# Editing a minibinder against a deazaflavin-dependent oxidoreductase

The surface this binder covers combines an exposed strand, several loops and parts of nearby helices, mixing hydrophobic side chains with backbone groups available for hydrogen bonding. It belongs to a nitroreductase family deazaflavin-dependent oxidoreductase from Actinomycetes.

Target sequence: MPVDATVRAAVEITRAATTAQRTVDITTTGRRTGLARRIEIFFYRVRGEIYLCSGTVPSPSWYVNLLAHPEFTFHLKHGVRADLRATATPVTDEAQRREVLTEIVADLNQPSNPGHLVQPISVADWLNCRLVRITFVD

Starting 66-residue minibinder: DDDYYVKLPVIVDGKRFEVEANRDFYTVDKDGKLYQYFGNKLRPVSLEALLNNEILPGVRVLKDLS

Here is the predicted structure of the unmutated complex.
Amino acid sequence: MPVDATVRAAVEITRAATTAQRTVDITTTGRRTGLARRIEIFFYRVRGEIYLCSGTVPSPSWYVNLLAHPEFTFHLKHGVRADLRATATPVTDEAQRREVLTEIVADLNQPSNPGHLVQPISVADWLNCRLVRITFVD
Amino acid sequence: DDDYYVKLPVIVDGKRFEVEANRDFYTVDKDGKLYQYFGNKLRPVSLEALLNNEILPGVRVLKDLS
């Protein structure tokens, strides 16, 4: 967990977080090239843990890169700017995946979500998503 | 695995744009209409969402082609 209190607060989002507060960049290591690959993505916080998640079609490059090289940089960029070293652990256990994805879907479906995720989504539509847990390396 | 972002013409709410979009998160149908992968479903991209880049990760408008 980051030591700086302002940085820690920015990663320890709640369900009240704005879409901007959930939006980060990640820089992964390309599986084939070894080159740094920076993309924009959402992150999620479920019961104190931080996750990245997206669908499987096409197979997402960010996930494939993290399987091959789990160390990456997590970039805060909205309000708080910080480059955080992190490692990713795939969540592969079906029960753990269902638990986490249920909470992610509940977060996205909440009526107060200002991120314009206005259509309710079902857990079934998300059960096949790629899911990693993030640990920050000080 | 190296070209995650592509530039392409798209239609959003009947208007035409050129966007730069992460191809892992977005696709177009045969008519050029822009969709987001959201979970394992596709949802149409709204104009409001597209013009506020902080709502849609991995896509930005390069040109208004209307």
């Amino acid at each position: 967990m980051p030591v700086d209190a302002t940085v820690r607060a920015a990663v320890e989002i709640t369900r009240a977080a704005t879409t901007a507060q959930r939006t980060v960049d990640i820089t992964t290591t390309g599986r084939r090239t070894g080159l740094a690959r920076r993309i924009e993505i959402f992150f999620y916080r479920v019961r104190g843990e931080i996750y990245l998640c997206s669908g499987t079609v096409p197979s997402p490059s960010w996930y494939v890169n993290l399987l091959a090289h789990p160390e990456f940089t997590f970039h805060l960029k909205h309000g708080v700017r910080a480059d955080l070293r992190a490692t990713a652990t795939p969540v592969t256990d079906e029960a753990q995946r269902r638990e986490v994805l249920t909470e992610i879907v509940a977060d996205l479906n909440q009526p107060s979500n200002p991120g314009h995720l206005v259509q309710p989504i079902s857990v079934a539509d998300w059960l096949n998503c790629r899911l990693v847990r993030i640990t920050f390396v000080d | 695995d190296d070209d995650y972002y592509v530039k392409l013409p798209v239609i959003v709410d009947g208007k035409r744009f050129e966007v730069e979009a992460n191809r892992d998160f977005y696709t177009v149908d045969k008519d050029g209409k822009l969709y987001q992968y959201f979970g394992n479903k596709l949802r149409p991209v709204s104009l409001e969402a597209l013009l506020n880049n902080e709502i849609l990760p991995g896509v930005r408008v390069l040109k208004d082609l209307s």

All structures and effects on binding here are computed, with none measured by experiment. Each mutant is built on, and compared with, the best design so far, called the incumbent. Residues are the binder's unless marked as the target's.

## 1. K41S+I55V

K41, on a strand, forms a salt bridge with target D125, while loop residue I55 rests against target T19, G115 and H116. The predicted effect of K41S+I55V on binding is a reduction.

S41 hydrogen-bonds to target D125, and V55 only grazes its neighbours. The lost charge pairing, the looser packing or both may be responsible. The starting design remains the incumbent.

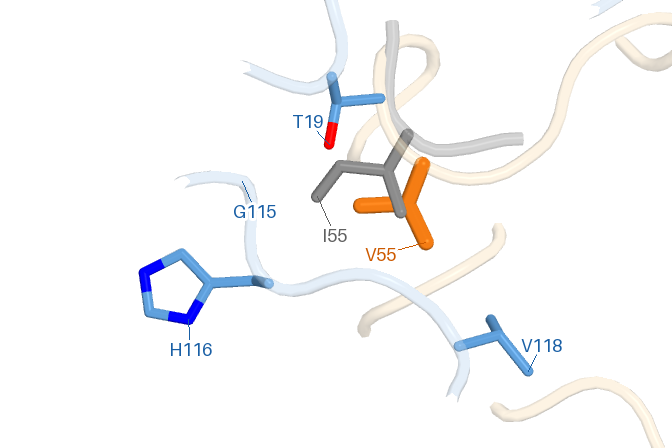
I55V beside target T19, G115, H116 and V118, with the old side chain gray, the new one orange and target residues blue. Throughout, dashed lines are the polar contacts of just the one model drawn; the text follows the consensus of the predictions, so the two can differ.

## 2. E48S+E54M

Helix residue E48 brushes target H116, and loop residue E54 brushes target T19 and A20. The pair is evaluated for binding, and the computed call is neutral.

S48 has no lasting contact, M54 lightly touches target T19 and F42, and F25 loses its packing against target I39. Neither glutamate seems to contribute much here, and the edits are not kept.

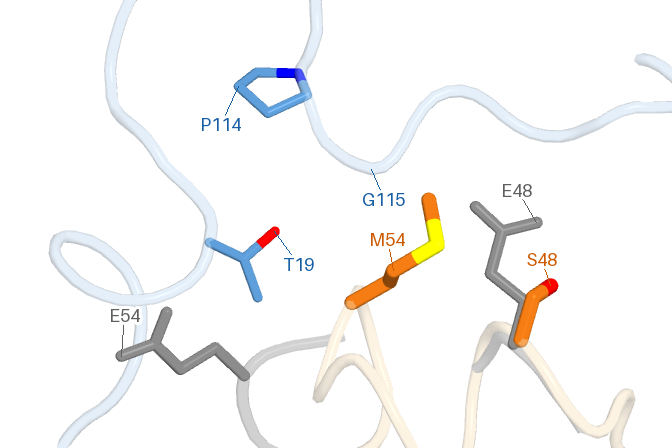
E48S+E54M near target T19, P114 and G115, with the old binder laid onto the new pose.

## 3. F38W

F38 projects from a strand toward target L117, I121 and W126. When F38W is introduced, predicted binding improves.

The tryptophan retains target I121 and W126, and trades target L117 for F42 and L108. Its larger ring probably fills this hydrophobic patch more completely. This mutant becomes the incumbent.

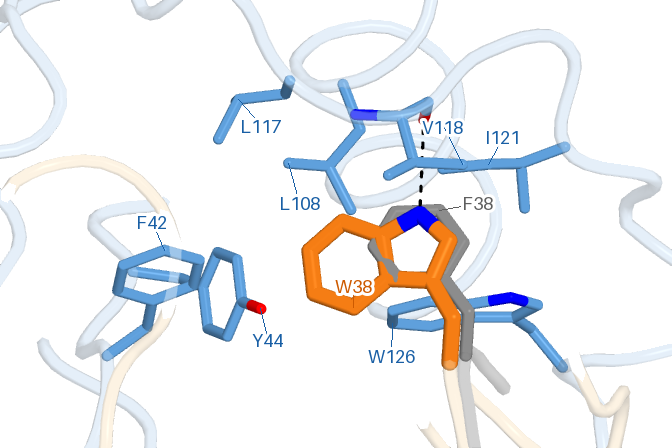
F38W among target F42, L108, L117, I121 and W126.

## 4. F25Y

Loop residue F25 nestles among target I39, I41, S54 and W62. Re: F25Y, the model has it binding far more loosely.

Y25 touches and hydrogen-bonds to target W62 but loses the other three partners. D24's contacts also shift, and Y37 comes away from target P58. The site apparently cannot fit the added hydroxyl without displacing the ring.

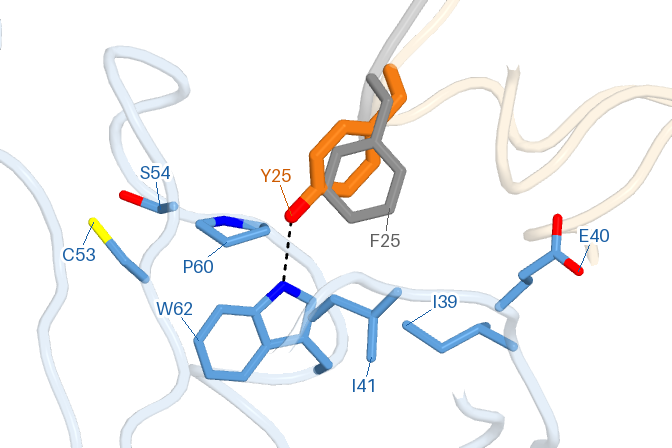
F25Y with target I39, I41, S54 and W62.

## 5. R23M+P57Q

R23 skims target P58, while P57, in another loop, lies across target strand residues E40, I41 and F42. Judged against the incumbent, the predicted effect on binding is a large reduction.

M23 makes no steady contact. Q57 keeps only target F42, adding a hydrogen bond to its backbone, and both Y4 and F25 leave target I39. Proline's compact, rigid ring may help seat the binder along the strand, but R23M could share the blame.

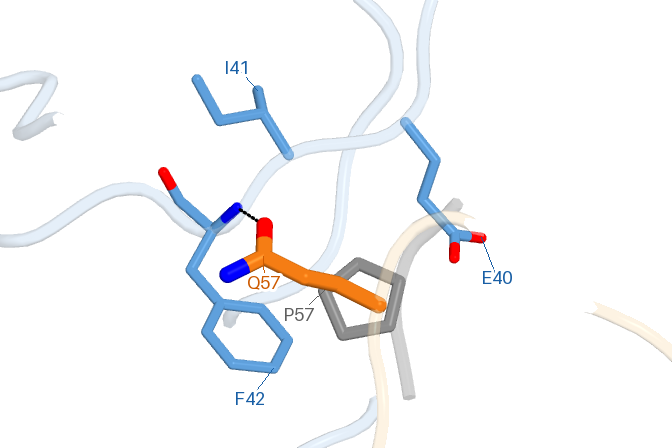
P57Q against target E40, I41 and F42.

## 6. Y37P

Strand residue Y37 leans on target V57 and P58. Y37P is evaluated for binding, and the computed call is strongly unfavorable.

No reliable bound arrangement emerges. Proline removes both the aromatic ring and a backbone NH, so it plausibly distorts the strand that also carries W38.

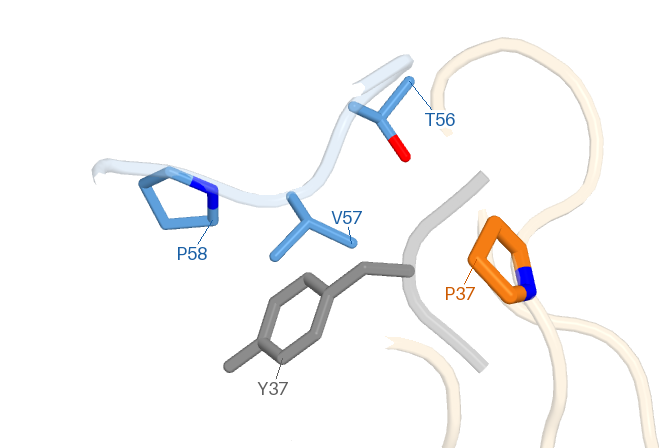
Y37P beside target T56, V57 and P58.

## 7. D24I+N40L

D24 contacts target P60 and hydrogen-bonds to the backbone of target S61 and W62. N40 touches target G55 and bonds to both backbone and side chain of target T56. With D24I+N40L introduced, predicted binding is greatly weakened.

The mutant cannot be placed with confidence. Neither hydrophobic side chain can supply the hydrogen bonds of these two loop residues, a likely cause, though the edits' shares are unknown.

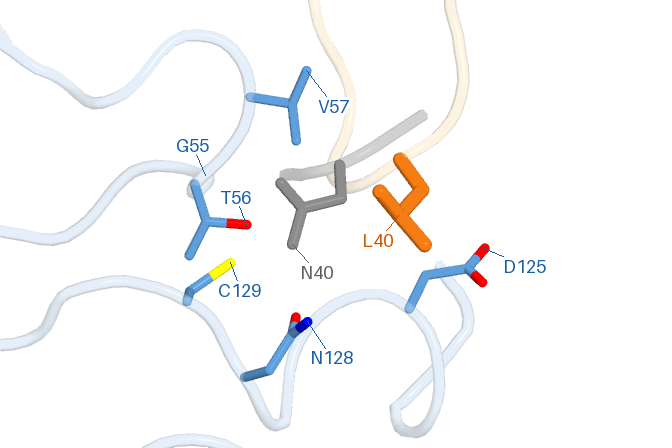
N40L near target G55, T56 and D125, with the mutant laid onto the earlier design's pose.

## 8. F25M+Y37R

F25 sits against target I39, I41, S54 and W62, and Y37 against target V57 and P58. Re: F25M+Y37R, much looser binding is expected.

M25 holds only target I41, R37 scarcely reaches target V57, and D24 and N40 lose contacts too. Flexible chains seem to be poor substitutes for flat rings at one or both sites.

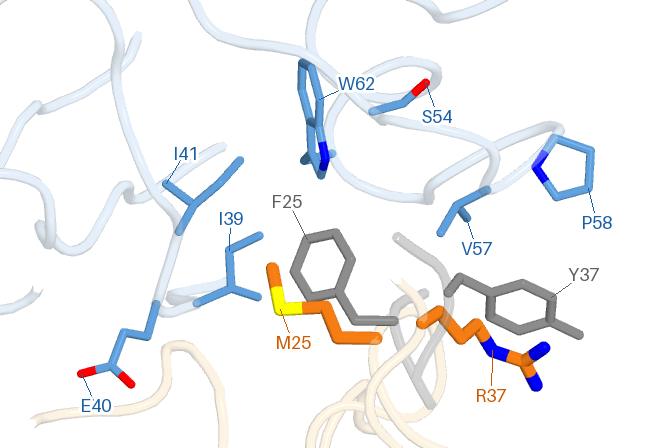
F25M+Y37R with target I39, I41, V57, P58 and W62.

## 9. F25I

F25, with the same four partners, now changes alone to an aliphatic residue. The predicted effect of F25I on binding is a large reduction.

The modelled complex is too uncertain to give contacts. Hydrophobicity alone appears insufficient, as the shorter, branched isoleucine probably cannot span the site as a phenyl ring does.

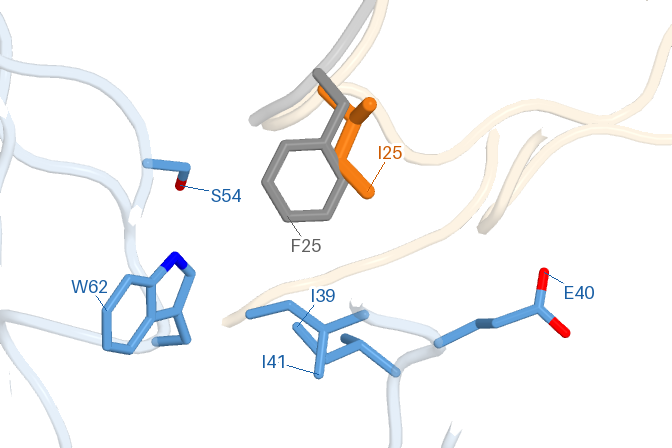
F25I among target I39, I41, S54 and W62.

## 10. R23E

R23 makes only a glancing contact with target P58. Its charge reversal is evaluated, and the computed call on binding is strongly unfavorable.

There is no dependable pose, and the old contact does not explain so large a loss. Arginine might support the loop carrying D24 and F25, but that is conjecture.

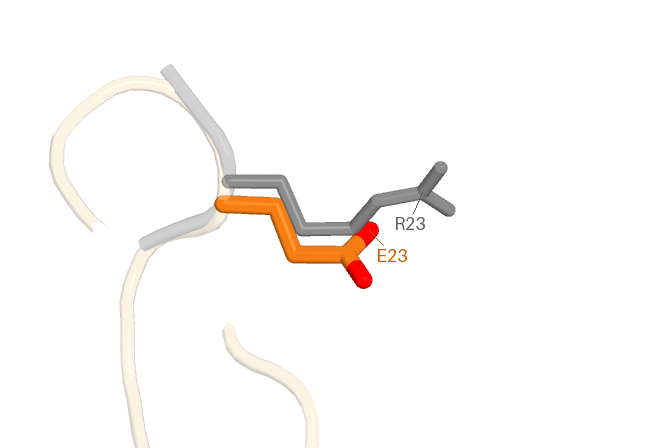
R23E, with no target residue close enough to be drawn.

## 11. D24N+W38F

D24 touches target P60 and bonds to the backbone of target S61 and W62, while W38 contacts target F42, L108, I121 and W126. When D24N+W38F is introduced, predicted binding is sharply weakened.

No convincing complex forms in the model. Phenylalanine at 38 allowed a defined interface in the starting design, which casts suspicion on D24N. A neutral amide may engage backbone NH groups less well than a carboxylate, although that edit is not isolated.

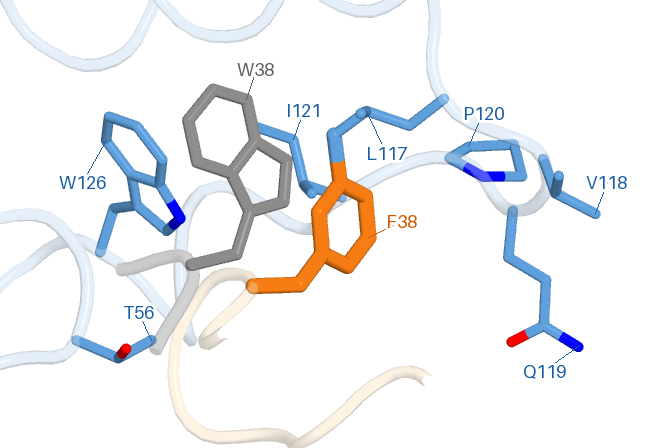
W38F near target L117, V118, I121 and W126.

## 12. I55M

In the incumbent, I55 only brushes target T19, F42, G115 and H116. Re: I55M, it is predicted to bind about as well as the incumbent.

M55 settles more firmly against target T19, F42 and G115, while D24 loses its bond to target W62 and N40 its contact with target G55. Gains and losses may cancel. The incumbent still carries only F38W.

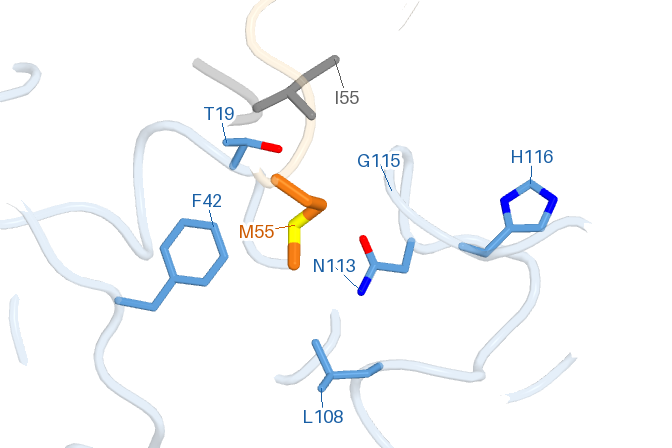
I55M beside target T19, F42, G115 and H116.

## 13. Y4Q+Y37H

Loop residue Y4 lies against target R37, I39 and S61 and hydrogen-bonds to target N65. Y37 covers target V57 and P58. The predicted effect of Y4Q+Y37H on binding is an improvement.

Q4 touches and hydrogen-bonds to target S61. H37 keeps a ring against target P58 and adds a bond to the backbone of target V57. Smaller polar side chains may match these hydrogen-bonding groups better, but neither edit can be credited alone. Both join F38W in the incumbent.

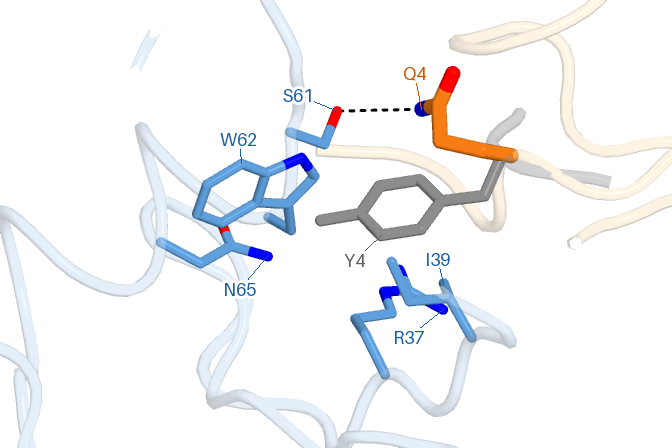
Y4Q with target R37, I39, S61 and N65.

## 14. Y5H

Y5, on the first strand, rests on target I39 and bonds to the backbone of target E40. Y5H is evaluated for binding, and the computed call is neutral.

H5 keeps the packing but loses the hydrogen bond, while D1 gains a salt bridge with target R32 that may compensate. Y5 stays.

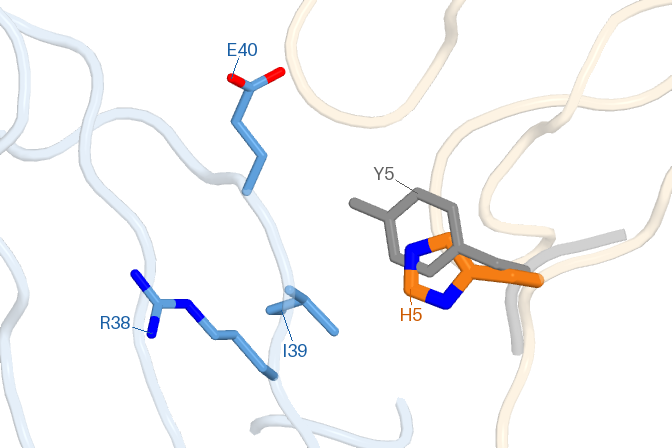
Y5H beside target R38, I39 and E40.

## 15. H37A+W38F

H37 engages target V57 and P58, and W38 spans target F42, L108, I121 and W126. When H37A+W38F is introduced, predicted binding is greatly weakened.

A37 hardly reaches target V57, F38 exchanges target F42 for L117, and Q4 loses its packing against target S61. Undoing the tryptophan gain probably explains part of the drop, and losing histidine's ring and hydrogen bond may add to it.

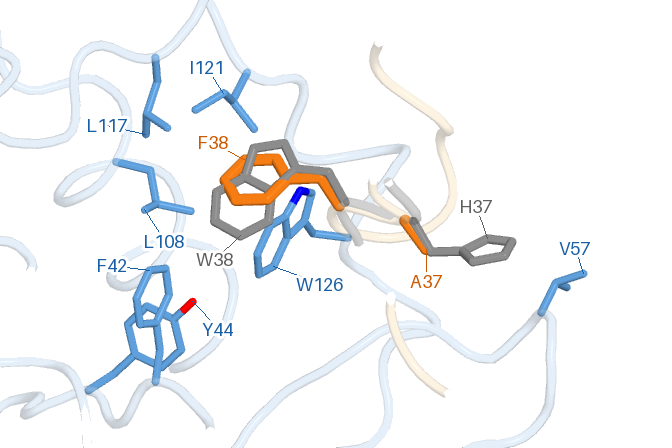
H37A+W38F with target F42, V57, L108, L117, I121 and W126.

## 16. D24S+E54D

D24 now touches target P60 and bonds to the backbone of target S61, while E54 rests on target A20. Re: D24S+E54D, far looser binding is predicted.

The binder's placement is uncertain, so no new contacts can be read. Since position 54 tolerated methionine earlier, the missing carboxylate at 24 is the likelier cause, though the pair does not prove it.

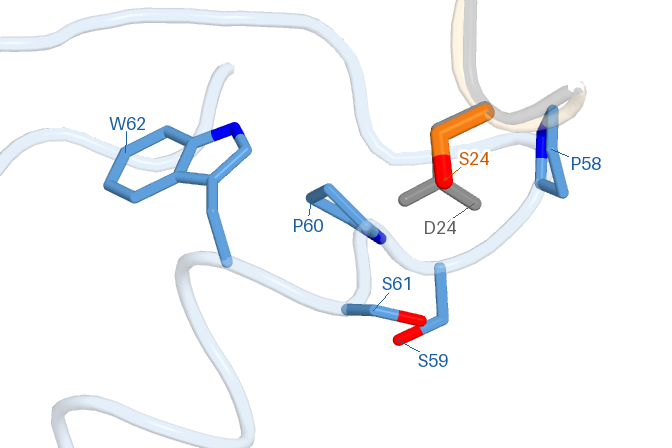
D24S near target P60, S61 and W62, with the mutant laid onto the earlier design's pose.

## What this target wants from a binder

The best design carries Y4Q+Y37H+F38W. Its modelled interface is confident, and it is predicted to bind far better than the start.

Final sequence: DDDQYVKLPVIVDGKRFEVEANRDFYTVDKDGKLYQHWGNKLRPVSLEALLNNEILPGVRVLKDLS

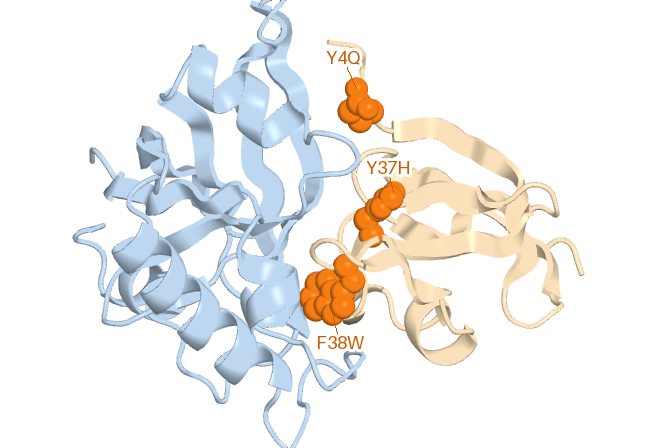
The whole final complex, target pale blue and binder pale orange, with side chains that differ from the start as orange spheres.

The predictions favor two aromatic anchors. Tryptophan at 38, the only gain traced to a single edit, covers target F42, L108, I121 and W126. Phenylalanine at 25 fits against target I39, I41 and W62, where both tyrosine and isoleucine fare far worse.

Around these anchors, they favor hydrogen-bonding side chains: D24 and Q4 to target S61, H37 to target V57, and N40 to target T56. P57 adds a compact ring along the target's strand. Support for these choices comes from paired edits, so each is less certain alone.

Positions 5, 48, 54 and 55 accept some substitutions without predicted gain. The predictions argue against replacing F25 or D24, removing the ring at 37, or reversing the charge of R23, which appears to matter despite scarcely contacting the target.